# Antibody mutations against an HTH hxlR-type domain protein

The target is an HTH hxlR-type domain-containing protein from Hyphomicrobiales.

Target sequence: MIWEARRQYARMRKWLPAGKEGKVHRPTENGFATAIKMVSGKWKLDIICELGASPRRFGRLRQSIPAISEKMLTQQLRELEADGLVNRKVHPGSPAKVVYSLTESGSTLCAGAEGLCRWGEQFRCSGQPA

Starting antibody Fv, numbered sequentially along each chain: VH: QVQLQESGPGLVKPSETLSLTCTVSGFSISNGYWHWVRQAPGKGLEWLGVIVAFGVTRYNTPFTSRLTISVDTSKNQFSLKLSSVTAADTAVYYCARSITYNLDHWGQGTLVTVSS VL: EIVLTQSPDFQSVTPKEKVTITCRASQSIEYSLHWYQQKPDQSPKLLIKHTNDLESGIPSRFSGSGSGTDFTLTINSLEAEDAATYYCQQSYNRTATFGQGTKLEIK

Computed backbone of the complex, before any changes:
């Protein structure tokens, strides 16, 4: 148990931004650098910008970011959820439908980064580079 | 507690520019989406546009040539200018906030009458 | 452009009855639909967000359902204070288009 907890702690500290204990260690020179690091995953800005427009089902997100693989989208969404930037809601039904949206933290980040999202729309955020 | 308050002239002459300011208290304007919505007497709600503190805007299509929304982060305010007004622009004007795109806080509204 | 069409435009209802108001979108907006109540000479008030999430402080007699193009606001047992105009609003494309409104009156 103690040995396993130490192993989990070591893995969690490696590049995980969301842990309460063993918090992610990022260079903190200024607020701009911190913000850039939080969205620095290959597809994270694209996902945040798309969810900033509207909550989306997985398939709709996939269509909006054509270059992303299904596996990569799954991984990026998991990381964003773990970081507290994306929320995952299950709508009951047959079949049940999973919808992703920005949390309040994710939305305030998106609002602050709207210029980057708009710049990316002509390249990646819209999925239609100029 | 988040509060929004519209201010500006209640009477504007035709062909002039309607100008309103919304003052935000209890919340930093840098962290939200800031909307203008209007309602002509006896009519429904009409969305005009939205701004974020970075200055990025989106306008409802009929207003793209006449509408300017701006933000002053130092005063925690955002503003609306609607040029070349006519009697059709007579309405109650609301400012509102969204975080996740529903409009969760509204100002009390201010009536602007366009008349000679 | 996304157009929201509400039905009915006007409804006169007896207290304690169930009231259903519909909102139809001209294209799929998935779950990005919100409902507002506006009483005379007041600002609109958010009732339901994201199709079916009841806003804090709103009575549980209000509920929402739907997806895609067809959405419903339900008031399970109408109270006198529920006499108001109700609006749906979409947020699917970074805009905030409203339906034309549904006025409820008490018989």
């Amino acid at each position: 148990m103690i040995w396993e907890a130490r192993r989990q702690y070591a893995r969690m500290r490696k590049w995980l931004p969301a842990g309460k204990e063993g918090k992610v260690h990022r260079p903190t020179e200024n607020g701009f650098a911190t913000a850039i690091k939080m969205v620095s995953g290959k597809w994270k800005l694209d996902i945040i910008c798309e969810l900033g427009a509207s909550p989306r089902r997985f398939g709709r997100l996939r269509q909006s970011i054509p270059a992303i693989s299904e596996k990569m989208l799954t991984q990026q969404l998991r990381e964003l959820e773990a970081d507290g930037l994306v929320n995952r809601k299950v709508h009951p039904g047959s079949p049940a439908k999973v919808v992703y949206s920005l949390t309040e933290s994710g939305s305030t980040l998106c609002a602050g980064a709207e210029g980057l999202c708009r710049w990316g729309e002509q390249f990646r955020c819209s999925g239609q580079p100029a | 507690q988040v509060q929004l308050q519209e201010s500006g002239p209640g009477l504007v002459k035709p062909s002039e520019t309607l100008s309103l300011t919304c003052t935000v208290s209890g919340f930093s304007i840098s962290n939200g989406y800031w909307h203008w919505v209007r309602q002509a007497p006896g009519k429904g709600l009409e969305w005009l546009g939205v701004i974020v503190a970075f200055g990025v805007t989106r306008y409802n299509t009929p207003f793209t040539s006449r509408l300017t929304i701006s933000v002053d982060t130092s005063k925690n305010q955002f503003s609306l200018k609607l040029s070349s007004v006519t009697a059709a622009d007579t309405a109650v004007y609301y400012c509102a906030r969204s975080i996740t795109y529903n409009l969760d806080h509204w100002g009390q509204g201010t009536l602007v009458t366009v008349s000679s | 452009e996304i157009v929201l069409t509400q039905s009915p435009d006007f409804q006169s209802v007896t207290p304690k009855e169930k009231v259903t108001i519909t909102c139809r979108a001209s294209q799929s907006i998935e779950y990005s639909l919100h409902w507002y109540q506006q009483k005379p000479d007041q600002s609109p008030k958010l009732l339901i967000k994201h199709t079916n999430d009841l806003e804090s402080g709103i009575p549980s007699r209000f509920s929402g359902s739907g997806s895609g193009t067809d959405f419903t606001l339900t008031i399970n047992s109408l109270e006198a204070e529920d006499a108001a105009t109700y609006y749906c609003q979409q947020s699917y494309n970074r805009t905030a288009t409203f339906g034309q409104g549904t006025k409820l009156e008490i018989k």

All structures and binding effects described here are computed predictions, not measurements.

## CDR-L3 and the heavy-chain loops

What does H:R58S+L:S91V+L:Y92M do? (H: and L: mark the antibody's heavy and light chains; unprefixed residues are the target's.) H:R58 has no stable contact, L:S91 grazes A53 and S54, and L:Y92 lies against S54 and R56, hydrogen bonding to R56 and R60.

The mutant ranks about level, so the parent sequence stays. L:M92 keeps only the S54 contact, suggesting that the tyrosine's hydrogen bonds are dispensable.

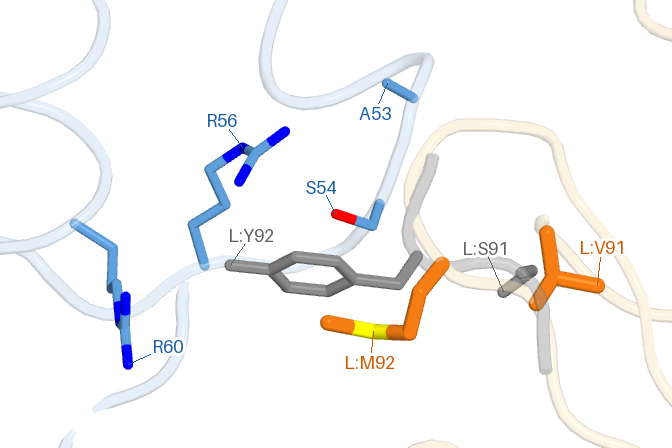
L:Y92M+L:S91V near A53, S54, R56 and R60, with old side chains gray, new ones orange and target residues blue. In every panel, a dashed line is a polar contact in that particular model; a bond that most other predictions lack is treated as absent in the text.

How does H:I99Q+L:E30D fare? H:I99 rests on E104 and bonds to S107 through its own backbone, while L:E30 skims P55, R56, R57 and R60.

Predicted affinity hardly moves, and neither mutation is kept. H:Q99 preserves both contacts, plausibly because neither requires a branched side chain. L:D30 only brushes P55.

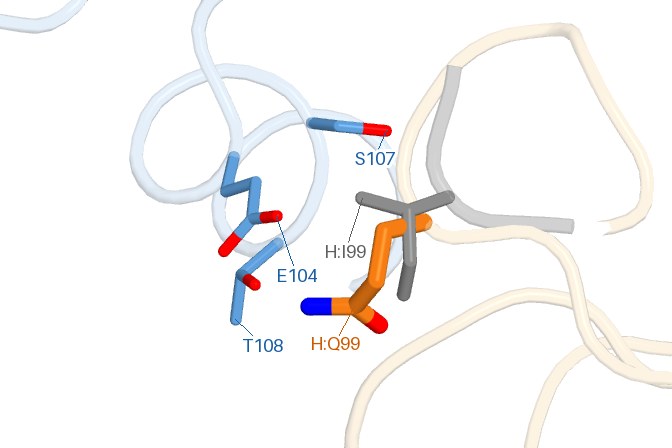
H:I99Q beside E104, S107 and T108.

What follows from H:Y33H+H:F54H+L:S32H? H:Y33 sits against A111 and hydrogen bonds to its backbone and to E114. H:F54 covers G115, and L:S32 bonds to S54.

The mutant ranks far worse and is dropped. It cannot be placed reliably on the target, so its contacts are unknown. Histidine may poorly replace the larger rings along the helix, but no single mutation can be blamed.

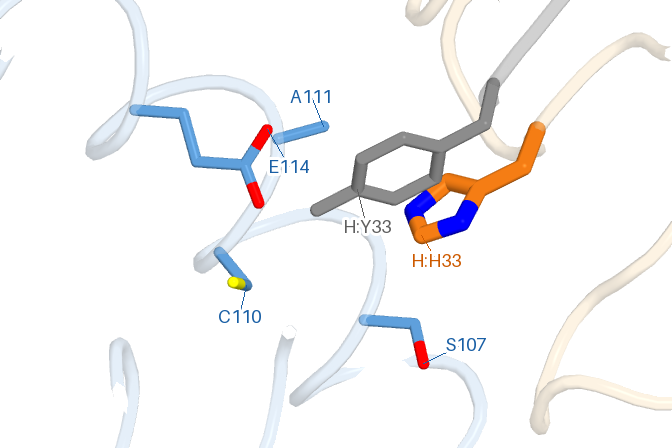
H:Y33H with S107, C110, A111 and E114.

## CDR-H2 and the light-chain loops

What happens with H:V52N+L:D53E? H:V52 touches A111 on the helix, and L:D53 forms a salt bridge with K89 on a strand.

The pair is predicted to improve binding and enters the parent sequence. H:N52 still touches A111 and adds hydrogen bonds to its backbone and to E114. L:E53 keeps the salt bridge and also lies against K89, while H:F54 shifts from G115 to A111. Either the amide's polar bonds or glutamate's longer reach could explain the gain.

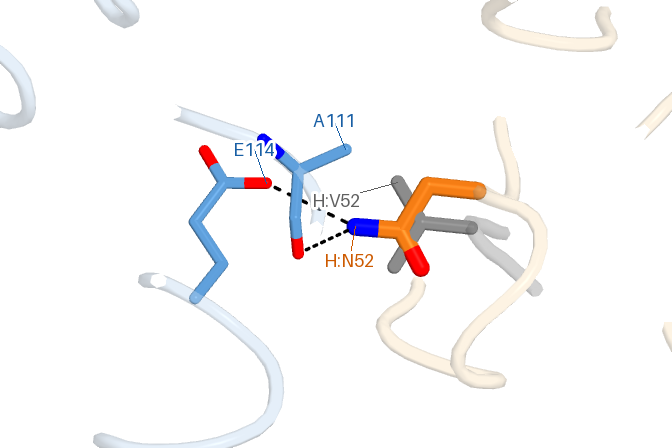
H:V52N beside A111 and E114.

Where does L:E30D+L:S91Y rank? L:E30 has only glancing contact with P55, R56, R57 and R60, as does L:S91 with A53 and S54.

It ranks better and becomes the parent sequence. L:D30 now meets R57 in a salt bridge, and L:Y91 rests on A53, although hydrogen bonds to K89 and R56 are lost elsewhere. Both new contacts may help, but L:E30D brought no gain alongside H:I99Q, so any benefit from it probably depends on its surroundings.

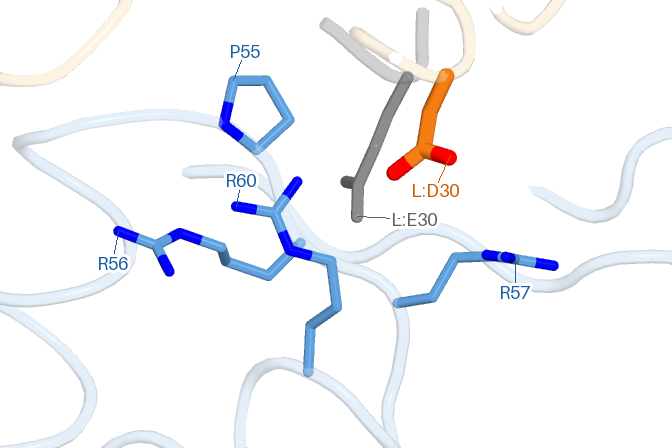
L:E30D with P55, R56, R57 and R60.

What is the effect of H:A53P+L:S28D+L:Y91L? H:A53 makes no lasting contact, L:S28 brushes R60, and L:Y91 leans on the target's A53.

Predicted affinity rises, and all three mutations are carried forward. Their own contacts are faint: H:P53 with A111, L:D28 with R57 and R60, and L:L91 with A53. However, the H:F54 backbone gains a hydrogen bond to R118, and L:Y92 settles against A53 and S54. The benefit may therefore be indirect, arising from loop shape.

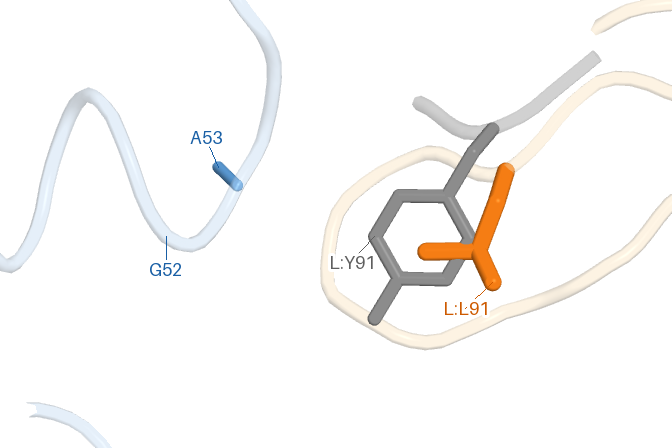
L:Y91L next to G52 and A53.

## Around the target helix from E104 to R118

How does H:Y33M+H:V56Y compare? H:Y33 lies against A111 and E114 and hydrogen bonds to both, while H:V56 touches E114 and R118.

This mutant ranks worse and is set aside. H:M33 has no stable contact. H:Y56 spreads over E114, G115 and R118, but the bond from H:N52 to A111 disappears, as do those from the H:F54 and H:G55 backbones to R118. Losing the ring and hydroxyl of H:Y33, crowding CDR-H2, or both could be responsible.

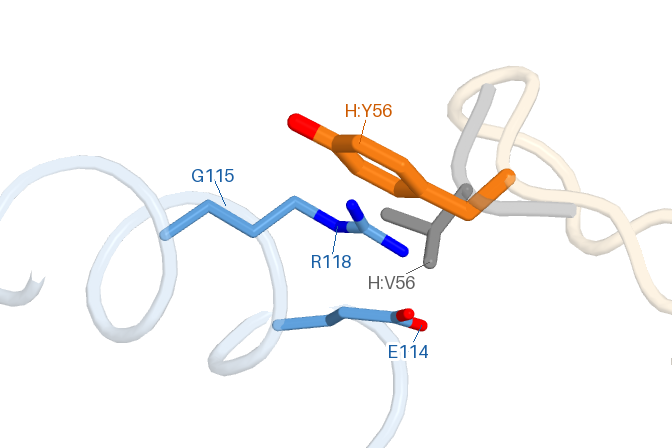
H:V56Y against E114, G115 and R118.

What comes of L:L91F+L:Y92P+L:R94P? L:L91 grazes A53, L:Y92 covers A53 and S54, and L:R94 touches G52 while forming a salt bridge with E114.

The combination is predicted to impair binding, so the parent sequence stands. L:P92 still meets S54, but L:F91 and L:P94 hold no contact, and L:N93 loses its backbone bond to A53. Likely causes are the missing charge pair and the constraint that two prolines put on the loop.

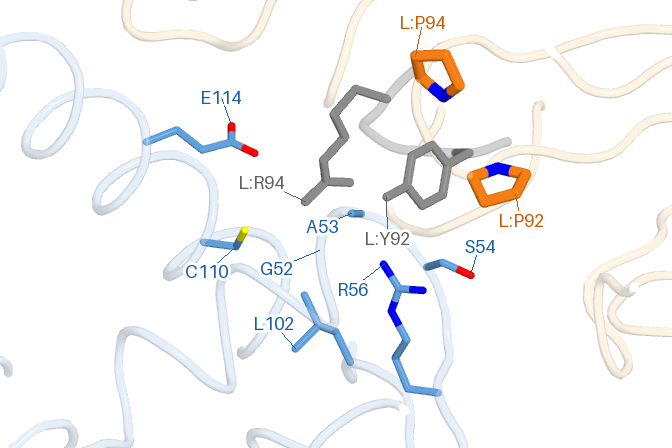
L:Y92P+L:R94P with target residues including G52, A53, S54 and E114.

Does H:N31S+H:N102D change the ranking? H:N31 just reaches T108, and H:N102 has no regular partner on the target.

The ranking is essentially unchanged, and neither mutation is adopted. H:S31 likewise skims T108, and H:D102 remains unengaged, so both positions appear peripheral.

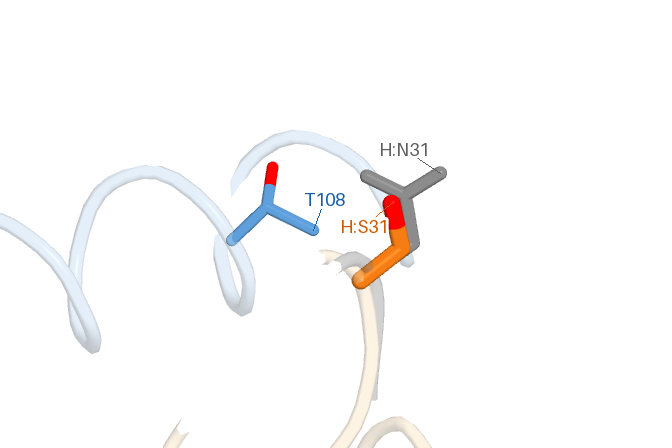
H:N31S beside T108.

What about H:N31R+L:D28S? H:N31 lightly touches T108, as L:D28 does R57 and R60.

Predicted affinity stays about the same, as does the choice of parent sequence. H:R31 brushes E104 and T108 without forming a salt bridge, and L:S28 loses contact. Charges this loosely engaged seem to count for little.

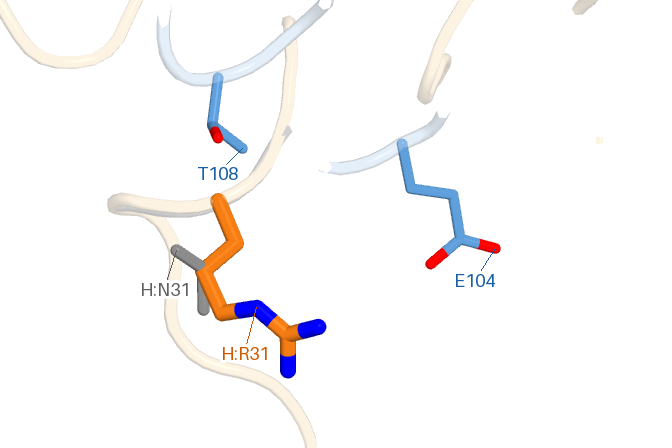
H:N31R near E104 and T108.

How does H:V56Y+L:N93M turn out? H:V56 sits against E114 and R118. L:N93 touches A53, and their backbones share a hydrogen bond.

Predicted affinity falls, and the mutant is discarded. L:M93 keeps both interactions. H:Y56 lies on G115 and R118, while H:N52 loses its packing against A111 and the H:F54 and H:G55 backbones again lose their bonds to R118. That repetition suggests the bulky tyrosine displaces CDR-H2, although H:V56Y is not tested alone.

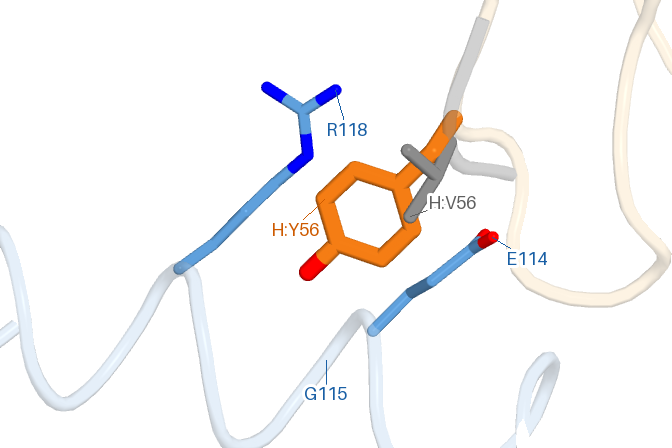
H:V56Y alongside E114, G115 and R118.

## The target segment from L51 to R60

What does L:D30N+L:R94L bring? L:D30 lies against R57 and forms salt bridges with R57 and R60. L:R94 touches G52 and pairs with E114.

It ranks worse than the parent sequence and is not kept. L:N30 still rests on R57 and L:L94 grazes E114, but neither neutral residue can form a salt bridge. Lost charge pairing at one or both sites is the probable cost.

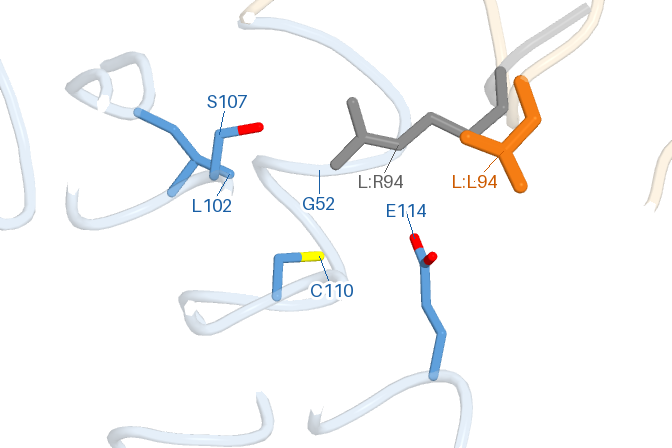
L:R94L with G52, L102, S107, C110 and E114.

Where does L:D30E+L:Y92N land? L:D30 pairs with R57 and R60, while L:Y92 lies over A53 and S54.

It ranks about even, leaving the parent sequence in place. L:E30 touches R57 and bonds to its backbone, without the salt bridges, and L:N92 only skims A53, S54 and R56. The new bond may compensate, or those bridges may matter less than the one made by L:R94.

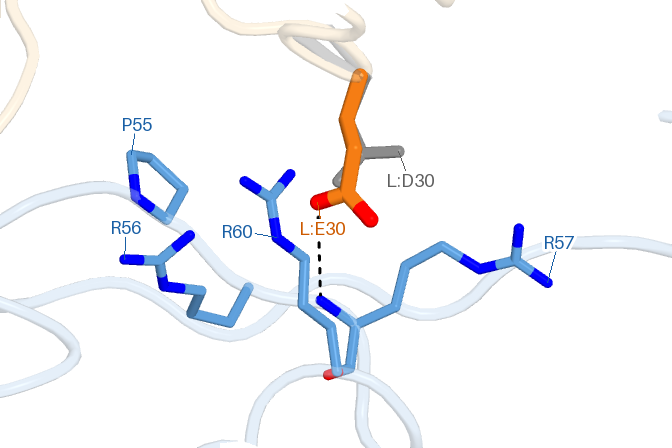
L:E30 replacing aspartate (L:D30E) near P55, R56, R57 and R60.

What results from L:N52Q+L:L91I+L:Y92L? L:N52 brushes K89, L:L91 brushes A53, and L:Y92 sits on A53 and S54.

Little change in binding is predicted, and the mutations are left behind. All three make light contacts: L:Q52 with K89 and the target's H91, L:I91 with A53, and L:L92 with A53, S54 and R56. The L:Y92 ring again looks replaceable.

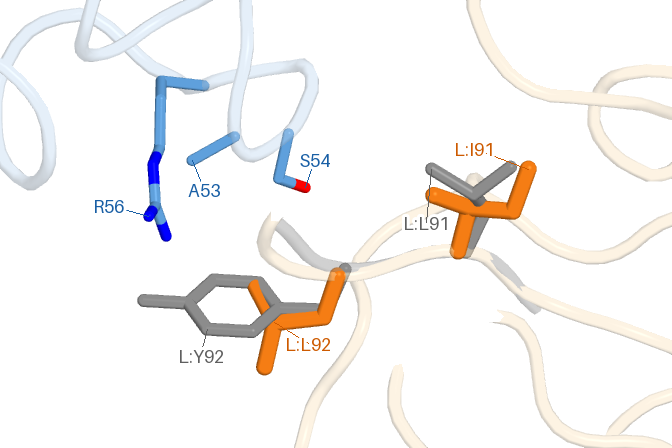
L:Y92L+L:L91I beside A53, S54 and R56.

How does the interface respond to H:Y101L+L:S32L? H:Y101, in CDR-H3, hydrogen bonds to the backbones of L51 and L102 and nestles against S54, P55 and S101. L:S32 grazes S54 and P55.

Predicted affinity falls sharply, and the parent sequence is retained. Both leucines lie against S54 and P55, but the tyrosine's hydrogen bonds and S101 contact are gone, and L:Y92 comes off A53. New contacts with T108 and E104 elsewhere do not make up the loss. Leucine's inability to bond to those backbone groups is a likely cause, though crowding by L:L32 may contribute.

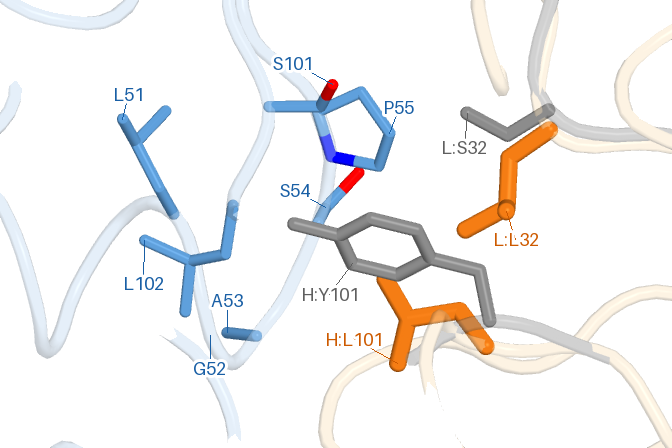
H:Y101L+L:S32L with target residues including L51, S54, P55, S101 and L102.

## The whole interface

The best design carries H:V52N+H:A53P+L:S28D+L:E30D+L:D53E+L:S91L. It ranks far better than the starting antibody, and its interface is predicted with confidence.

Final sequence: VH: QVQLQESGPGLVKPSETLSLTCTVSGFSISNGYWHWVRQAPGKGLEWLGVINPFGVTRYNTPFTSRLTISVDTSKNQFSLKLSSVTAADTAVYYCARSITYNLDHWGQGTLVTVSS VL: EIVLTQSPDFQSVTPKEKVTITCRASQDIDYSLHWYQQKPDQSPKLLIKHTNELESGIPSRFSGSGSGTDFTLTINSLEAEDAATYYCQQLYNRTATFGQGTKLEIK

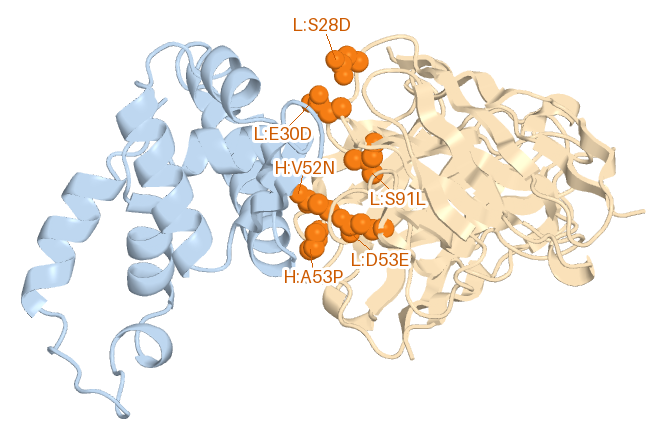
The final complex, with the target pale blue, the binder pale orange and side chains that differ from the start as orange spheres.

Along the target helix, the predictions favor side chains that both pack and hydrogen bond, namely H:Y33 and H:N52 at A111 and E114, together with a positive L:R94 opposite E114. A compact H:V56 appears to let the CDR-H2 backbone reach R118. They also favor H:Y101, which combines aromatic packing with bonds to the L51 and L102 backbones. Acidic residues suit L:30, near R57 and R60, and L:53, near K89. L:Y31 covers the target's H91, K97 and V99, but its importance is untested.

H:31, H:99, L:28, L:91 and L:92 tolerate some variation. The predictions argue against replacing H:Y33 or H:Y101 with smaller side chains, putting a bulky ring at H:56, removing the charge at L:94, or placing prolines at L:92 and L:94. Because every mutant combines mutations, each of these preferences remains an inference.